The target is the PCC domain-containing protein from an unclassified Chryseobacterium.

Target sequence: MKIIELLPLNYIRFMDANSFRGDFWSARKIENSYLISIKEKSSLKDALTDFIISQKITTGKIVGVGSIKDVLLRFKNPGTKKHFNVKFNAKNMTANISGSVCNIDESPILELNVTFDEEHYAMAGDLLDAKILNKGEFFLHPLNTQIIYFNNDNDRFLS

Starting binder sequence: MLEIEVFLDDGDKTISREEYYAALAIAAAVLYKLKGIDLEDEDDFQYLADNFQIVFDEEDGTITIKEI

All structures and outcomes here come from computed predictions, not from measurements of binding.

## Mutant 1

What happens when the binder takes L to M at position 2, E to K at position 5 and V to A at position 30?

Result: Predicted affinity decreases sharply, and the starting design remains the running best. In that design, binder L2 grazes the target, E5 pairs its backbone with target K87, and V30 on the helix rests against target M123. The mutant has no reliable placement, and no single swap can be blamed.

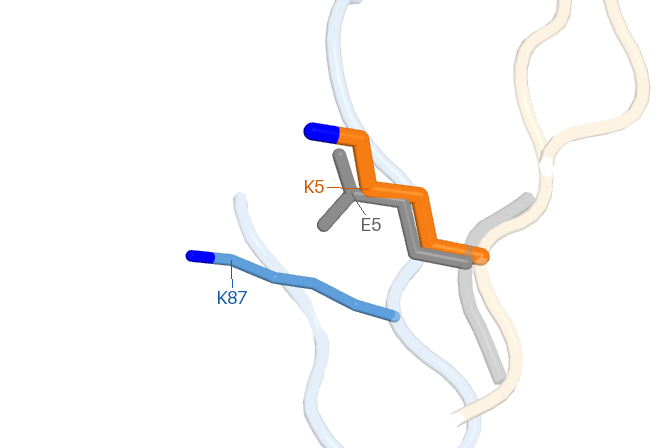
E to K at position 5 beside target K87, with the old side chain gray, the new one orange and the target blue. Dashes in these pictures mark polar contacts in a single prediction; the discussion ignores those that don't recur across predictions.

## Mutant 2

How does the binder's first strand respond to I to W at position 4 and F to P at position 7?

Result: The pair is predicted to be very harmful and is dropped. Binder F7 normally shares backbone hydrogen bonding with target N85. Proline lacks a backbone NH and suits strands poorly, which may explain why docking becomes uncertain, though the bulky W4 could also contribute.

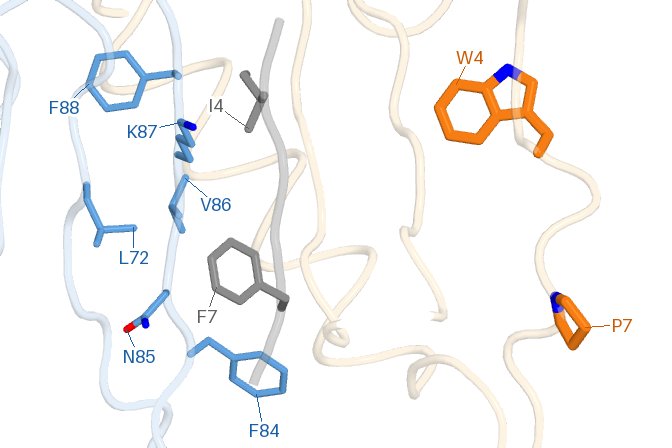
F to P at position 7 and I to W at position 4, overlaid on the earlier pose near target N85, V86 and F88.

## Mutant 3

What does Y to K at position 32, in the binder's helix, do alone?

Result: This mutant comes out behind in the prediction. Binder Y32 lies against target Y121, whereas K32 finds no lasting partner. Losing the aromatic packing probably costs more than a new contact between binder E19 and target T80 returns.

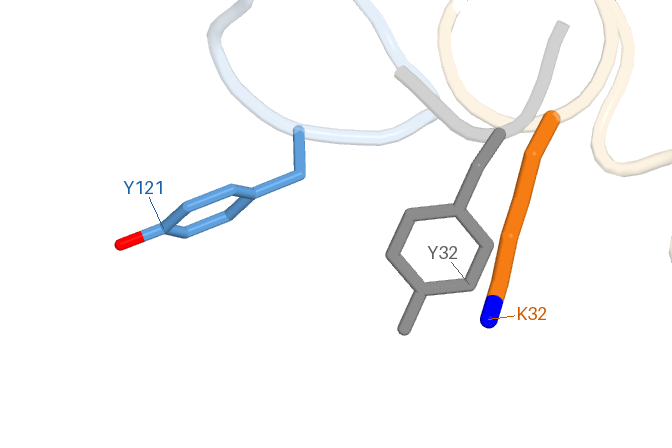
Y to K at position 32 beside target Y121.

## Mutant 4

What follows from E to I at position 5, K to M at position 33 and L to W at position 34?

Result: The mutant is expected to be a weaker binder than the running best. Binder I5 preserves the backbone pairing, M33 spreads across a hydrophobic patch including target F88, M93 and F116, and W34 meets target A90, K91 and M93. However, binder L8 leaves target K82 and F84, and binder D9 loses its salt bridge to target R74. Gains at one end may come at the other's expense.

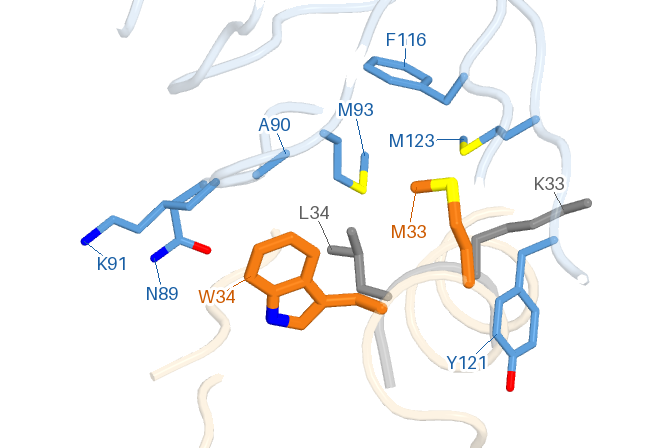
K to M at position 33 and L to W at position 34 near target A90, M93 and F116, with the old binder overlaid on the new pose.

## Mutant 5

How does the binder fare with E to K at position 3 in the strand and D to E at position 9 in the following loop?

Result: Predicted affinity increases, making this the running best. Binder K3 keeps the backbone bonds to target N89. E9 retains the salt bridge to target R74 and now also packs against it, while a hydrogen bond moves from target N85 to H83. Glutamate's longer reach is a plausible reason, but neither swap is tested alone.

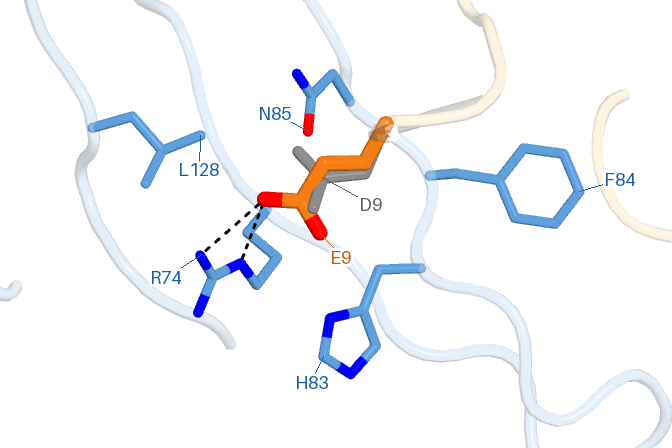
D to E at position 9 among target R74, H83 and N85.

## Mutant 6

What comes of E to P at position 5 with E to I at position 9?

Result: These swaps are predicted to destabilize the complex severely, so mutant 5 stays the running best. No convincing bound arrangement emerges. Proline probably disrupts backbone pairing with target K87, and isoleucine cannot form a salt bridge with target R74.

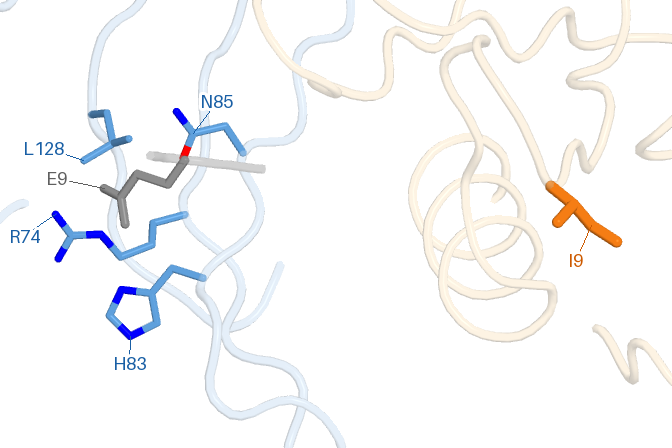
E to I at position 9, overlaid on the earlier pose near target R74, H83 and N85.

## Mutant 7

How does the helix respond to V to W at position 30 and Y to S at position 32?

Result: The mutant falls far behind in the prediction. In the running best, binder V30 sits against target V86 and M123, while Y32 has no persistent contact. Tryptophan may be too large for valine's space, which would explain the uncertain docking, though serine could also weaken the helix.

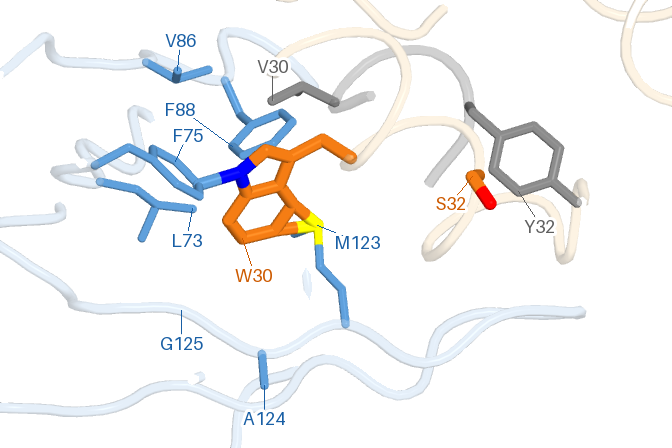
V to W at position 30 and Y to S at position 32, with target V86, F88 and M123.

## Mutant 8

What is the effect of I to A at position 4 and F to M at position 7?

Result: A much weaker binder is expected. Binder I4 only brushes target V86, K87 and F88, while F7 lies against target N85. The mutant cannot be placed reliably, perhaps because these side chains help support the strand.

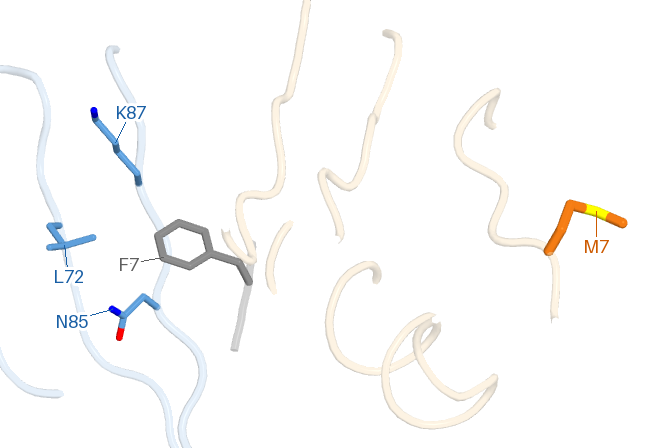
F to M at position 7, overlaid on the earlier pose near target L72, N85 and K87.

## Mutant 9

What does the single helix swap E to S at position 19 do?

Result: It is predicted to be very harmful. Binder E19 touches target F84 in the running best, and with serine the binding mode is unresolved. That contact hardly explains so large an effect. The charge may matter, since E19 forms a salt bridge with target K82 in the starting design.

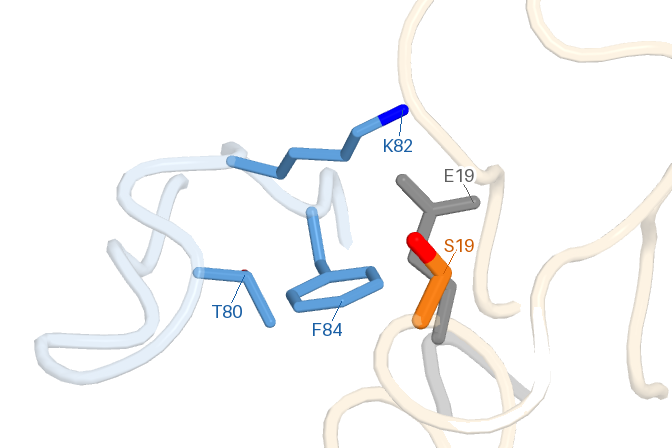
E to S at position 19 near target T80, K82 and F84.

## Mutant 10

What happens with F to W at position 7, in the strand?

Result: The swap is predicted to stabilize the complex and joins the running best. Binder W7 keeps the backbone pairing and packing with target N85, and also reaches target L72 and K87. Its broader ring probably covers more nonpolar surface, outweighing losses that include the salt bridge from binder D12 to target K82.

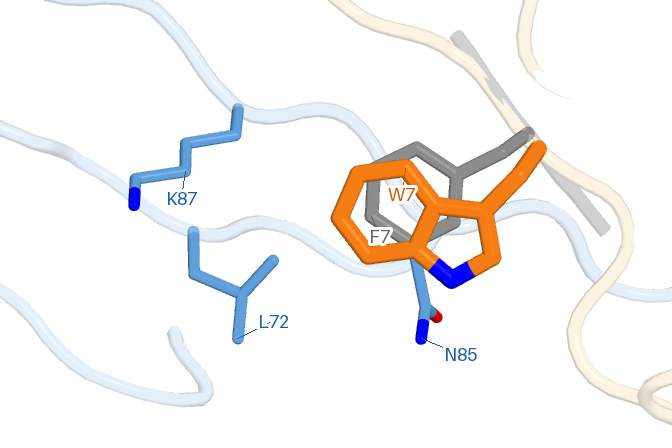
F to W at position 7 beside target L72, N85 and K87.

## Mutant 11

How do K to E at position 13, in a loop, and A to F at position 22, in the helix, fare together?

Result: They are predicted to be harmless but offer no clear gain, so mutant 10 remains the running best. Binder E13 forms a salt bridge with target K82, and F22 reaches beyond target F84 to F75, K76, N77 and P78. Binder V6 meanwhile loses target F84. The contacts do not explain why the additions bring no advantage.

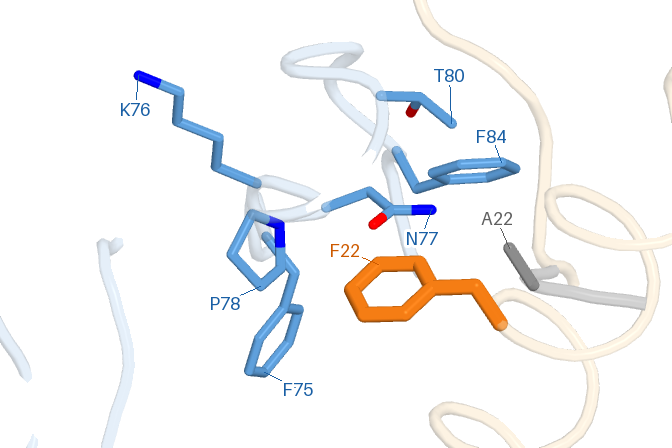
A to F at position 22 among target F75, N77, P78 and F84.

## Mutant 12

What do V to L at position 6, L to V at position 8 and E to D at position 9 do?

Result: Predicted affinity decreases greatly. Binder positions 6 and 8 both lose target F84, and D9 keeps the salt bridge to target R74 without glutamate's packing. The binder shifts, and its A23 also leaves F84. Even chemically conservative swaps appear able, together, to spoil the fit around this target ring.

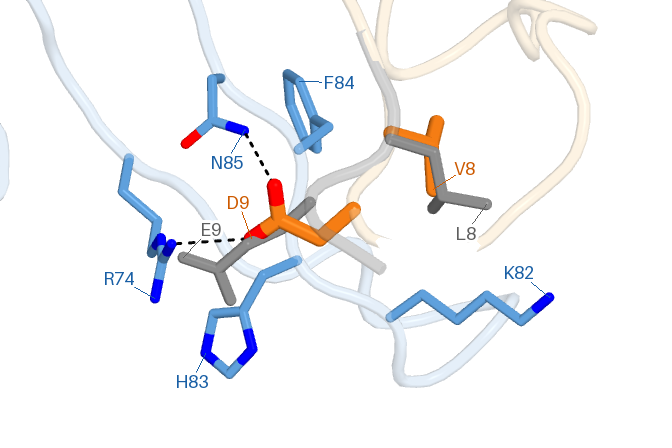
E to D at position 9 and L to V at position 8 near target R74, K82 and F84.

## Mutant 13

What follows from K to A at position 3 and L to P at position 34?

Result: The pair is predicted to destabilize the complex strongly. Binder L34 normally nestles against target F88, M93 and M123, but the mutant has no dependable pose. Helix-breaking proline is the likelier cause, since binder position 3 holds target N89 through backbone atoms that alanine also has.

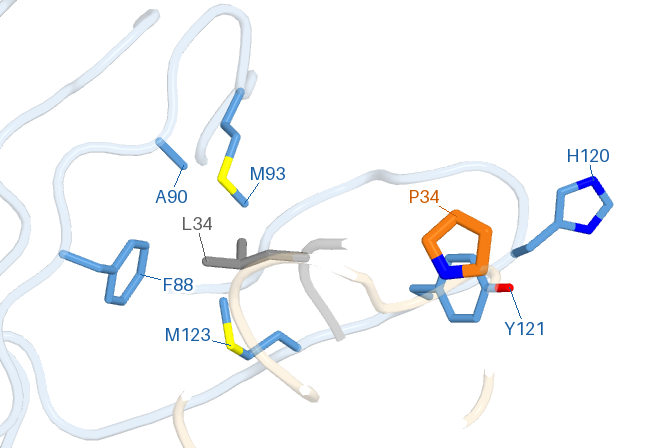
L to P at position 34, overlaid on the earlier pose near target F88, M93 and M123.

## Mutant 14

How does the strand respond to I to N at position 4 and E to F at position 5?

Result: This mutant comes out far behind in the prediction. Binder I4 only skims the target and E5 holds target K87 through its backbone, so the contacts say little about why docking becomes uncertain. Every mutant so far that replaces I4 fares poorly, suggesting a role in the binder's fold, although each carries another swap.

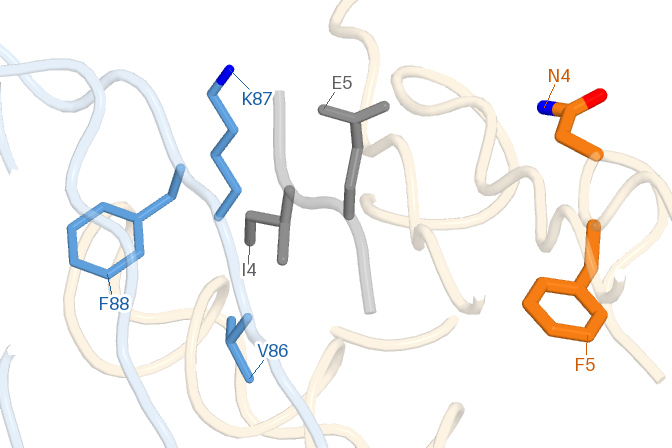
E to F at position 5 and I to N at position 4, overlaid on the earlier pose beside target V86, K87 and F88.

## Mutant 15

What comes of E to K at position 19 and V to M at position 30, both in the helix?

Result: The mutant is expected to be a far weaker binder. In the running best, binder E19 forms a salt bridge with target K82, and V30 touches target F88. Lysine may repel K82 and methionine may crowd the interface, but there is no trustworthy pose to confirm either.

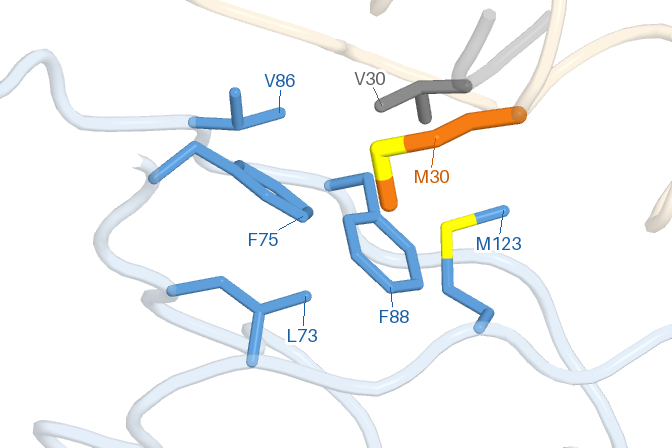
V to M at position 30 near target V86, F88 and M123.

## Mutant 16

What is the effect of W to K at position 7 and E to Y at position 9?

Result: Predicted affinity decreases steeply, and mutant 10 remains the running best. The swaps remove the ring covering target L72, N85 and K87 and the charge paired with target R74. Either loss could explain why the binder finds no clear placement.

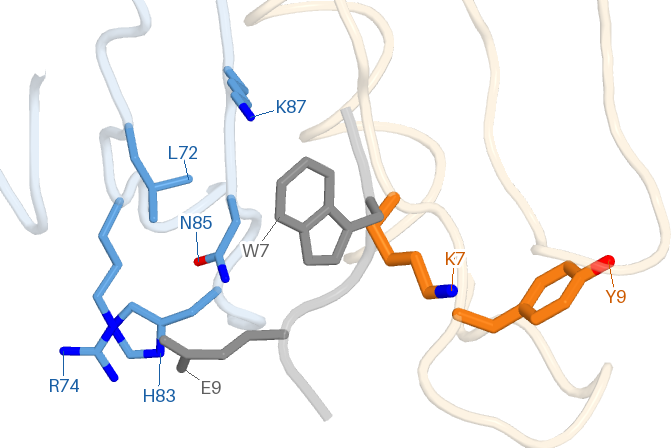
W to K at position 7 and E to Y at position 9, overlaid on the earlier pose near target L72, R74 and N85.

## Mutant 17

How does the binder fare with I to F at position 15, A to F at position 22 and Y to K at position 32?

Result: The combination is predicted to be helpful and becomes the running best. Binder F15 reaches from its loop to target F84, where I15 had no stable contact. F22 again adds packing from target F75 through P78, and K32 this time keeps contact with target Y121. Fuller aromatic packing around F84 may explain the gain, but no swap can take sole credit.

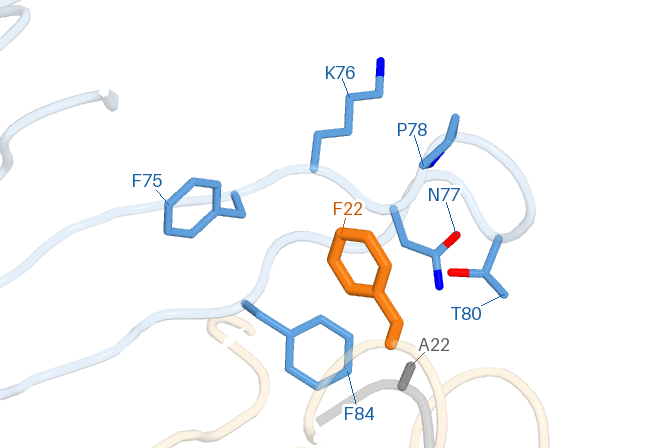
A to F at position 22 with target F75, K76, P78 and F84.

## Mutant 18

What happens with W to V at position 7 in the strand and D to E at position 12 in the loop?

Result: These swaps are predicted to be very harmful and are discarded. Binder V7 loses the packing and backbone pairing at target N85, and E12 lacks the salt bridge to target K82. Binder K3 also loses its backbone pairing with target N89, suggesting that the strand loosens along its length.

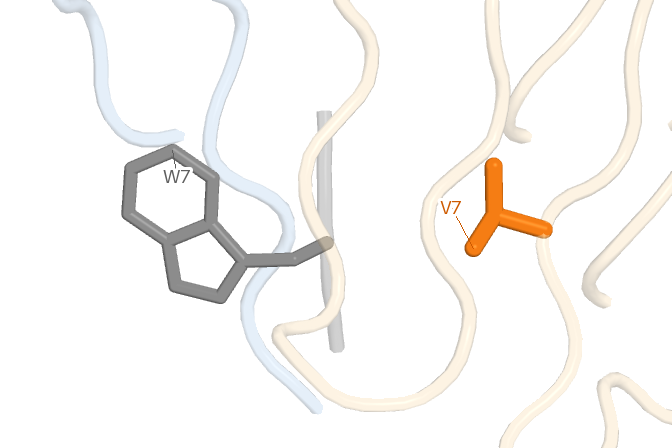
W to V at position 7, with the old binder overlaid on the new pose.

## Mutant 19

What do K to V at position 33 and L to V at position 34 do in the helix?

Result: The mutant comes out ahead in the prediction, and both swaps are kept. Binder V33 retains target M93, E118 and M123, gives up F116 and Y121, and adds A122. V34 keeps leucine's contacts with target F88, A90 and M93. Binder A29 and V30 now meet target M123, so the smaller side chains may let the helix settle closer.

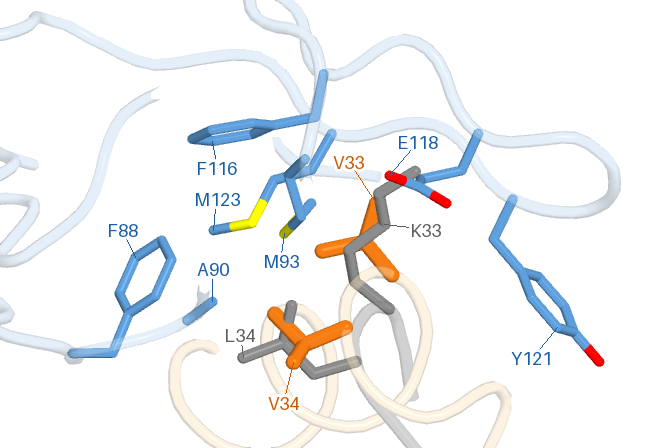
K to V at position 33 and L to V at position 34 among target F88, M93, E118 and M123.

## What the predictions favor

Mutant 19 is the best design overall, far ahead of the start in the prediction and with a confidently modelled interface. It carries the swaps from mutants 5, 10, 17 and 19.

Final sequence: MLKIEVWLEDGDKTFSREEYYFALAIAAAVLKVVKGIDLEDEDDFQYLADNFQIVFDEEDGTITIKEI

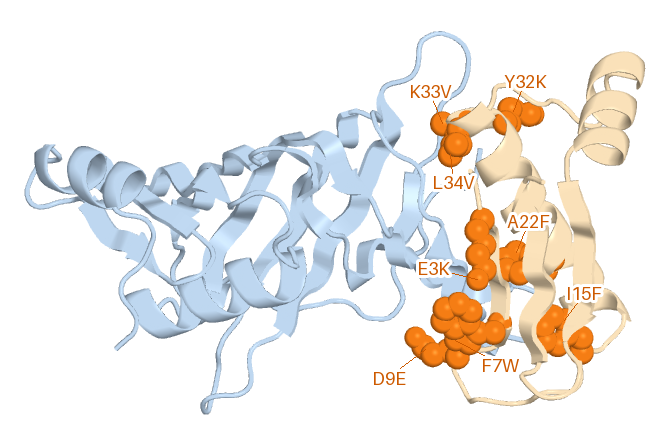
The final complex, with the target pale blue, the binder pale orange and side chains that differ from the start as orange spheres.

The predictions favor a binder strand whose backbone, at positions 3, 5, 7 and the adjoining 9, pairs with target N89, K87, N85 and H83. Tryptophan at binder position 7 is the one improvement shown in isolation. Acidic side chains suit the target's nearby positive charges, with binder E9 facing R74, and binder D12 and E19 facing K82.

They also favor nonpolar packing around target F84, supplied by binder V6, L8, F15, F22, A23 and I26. Farther along the helix, compact valines at positions 30, 33 and 34 suit the patch formed by target F88, M93 and M123.

The predictions argue against proline in the strand or helix, losing the ring at position 7 or the acid at 9 or 19, and replacing binder I4 or V30, though most of these warnings rest on combined swaps. Extra contacts alone do not ensure a predicted gain, and the favored designs add packing while keeping the strand paired and target F84 covered.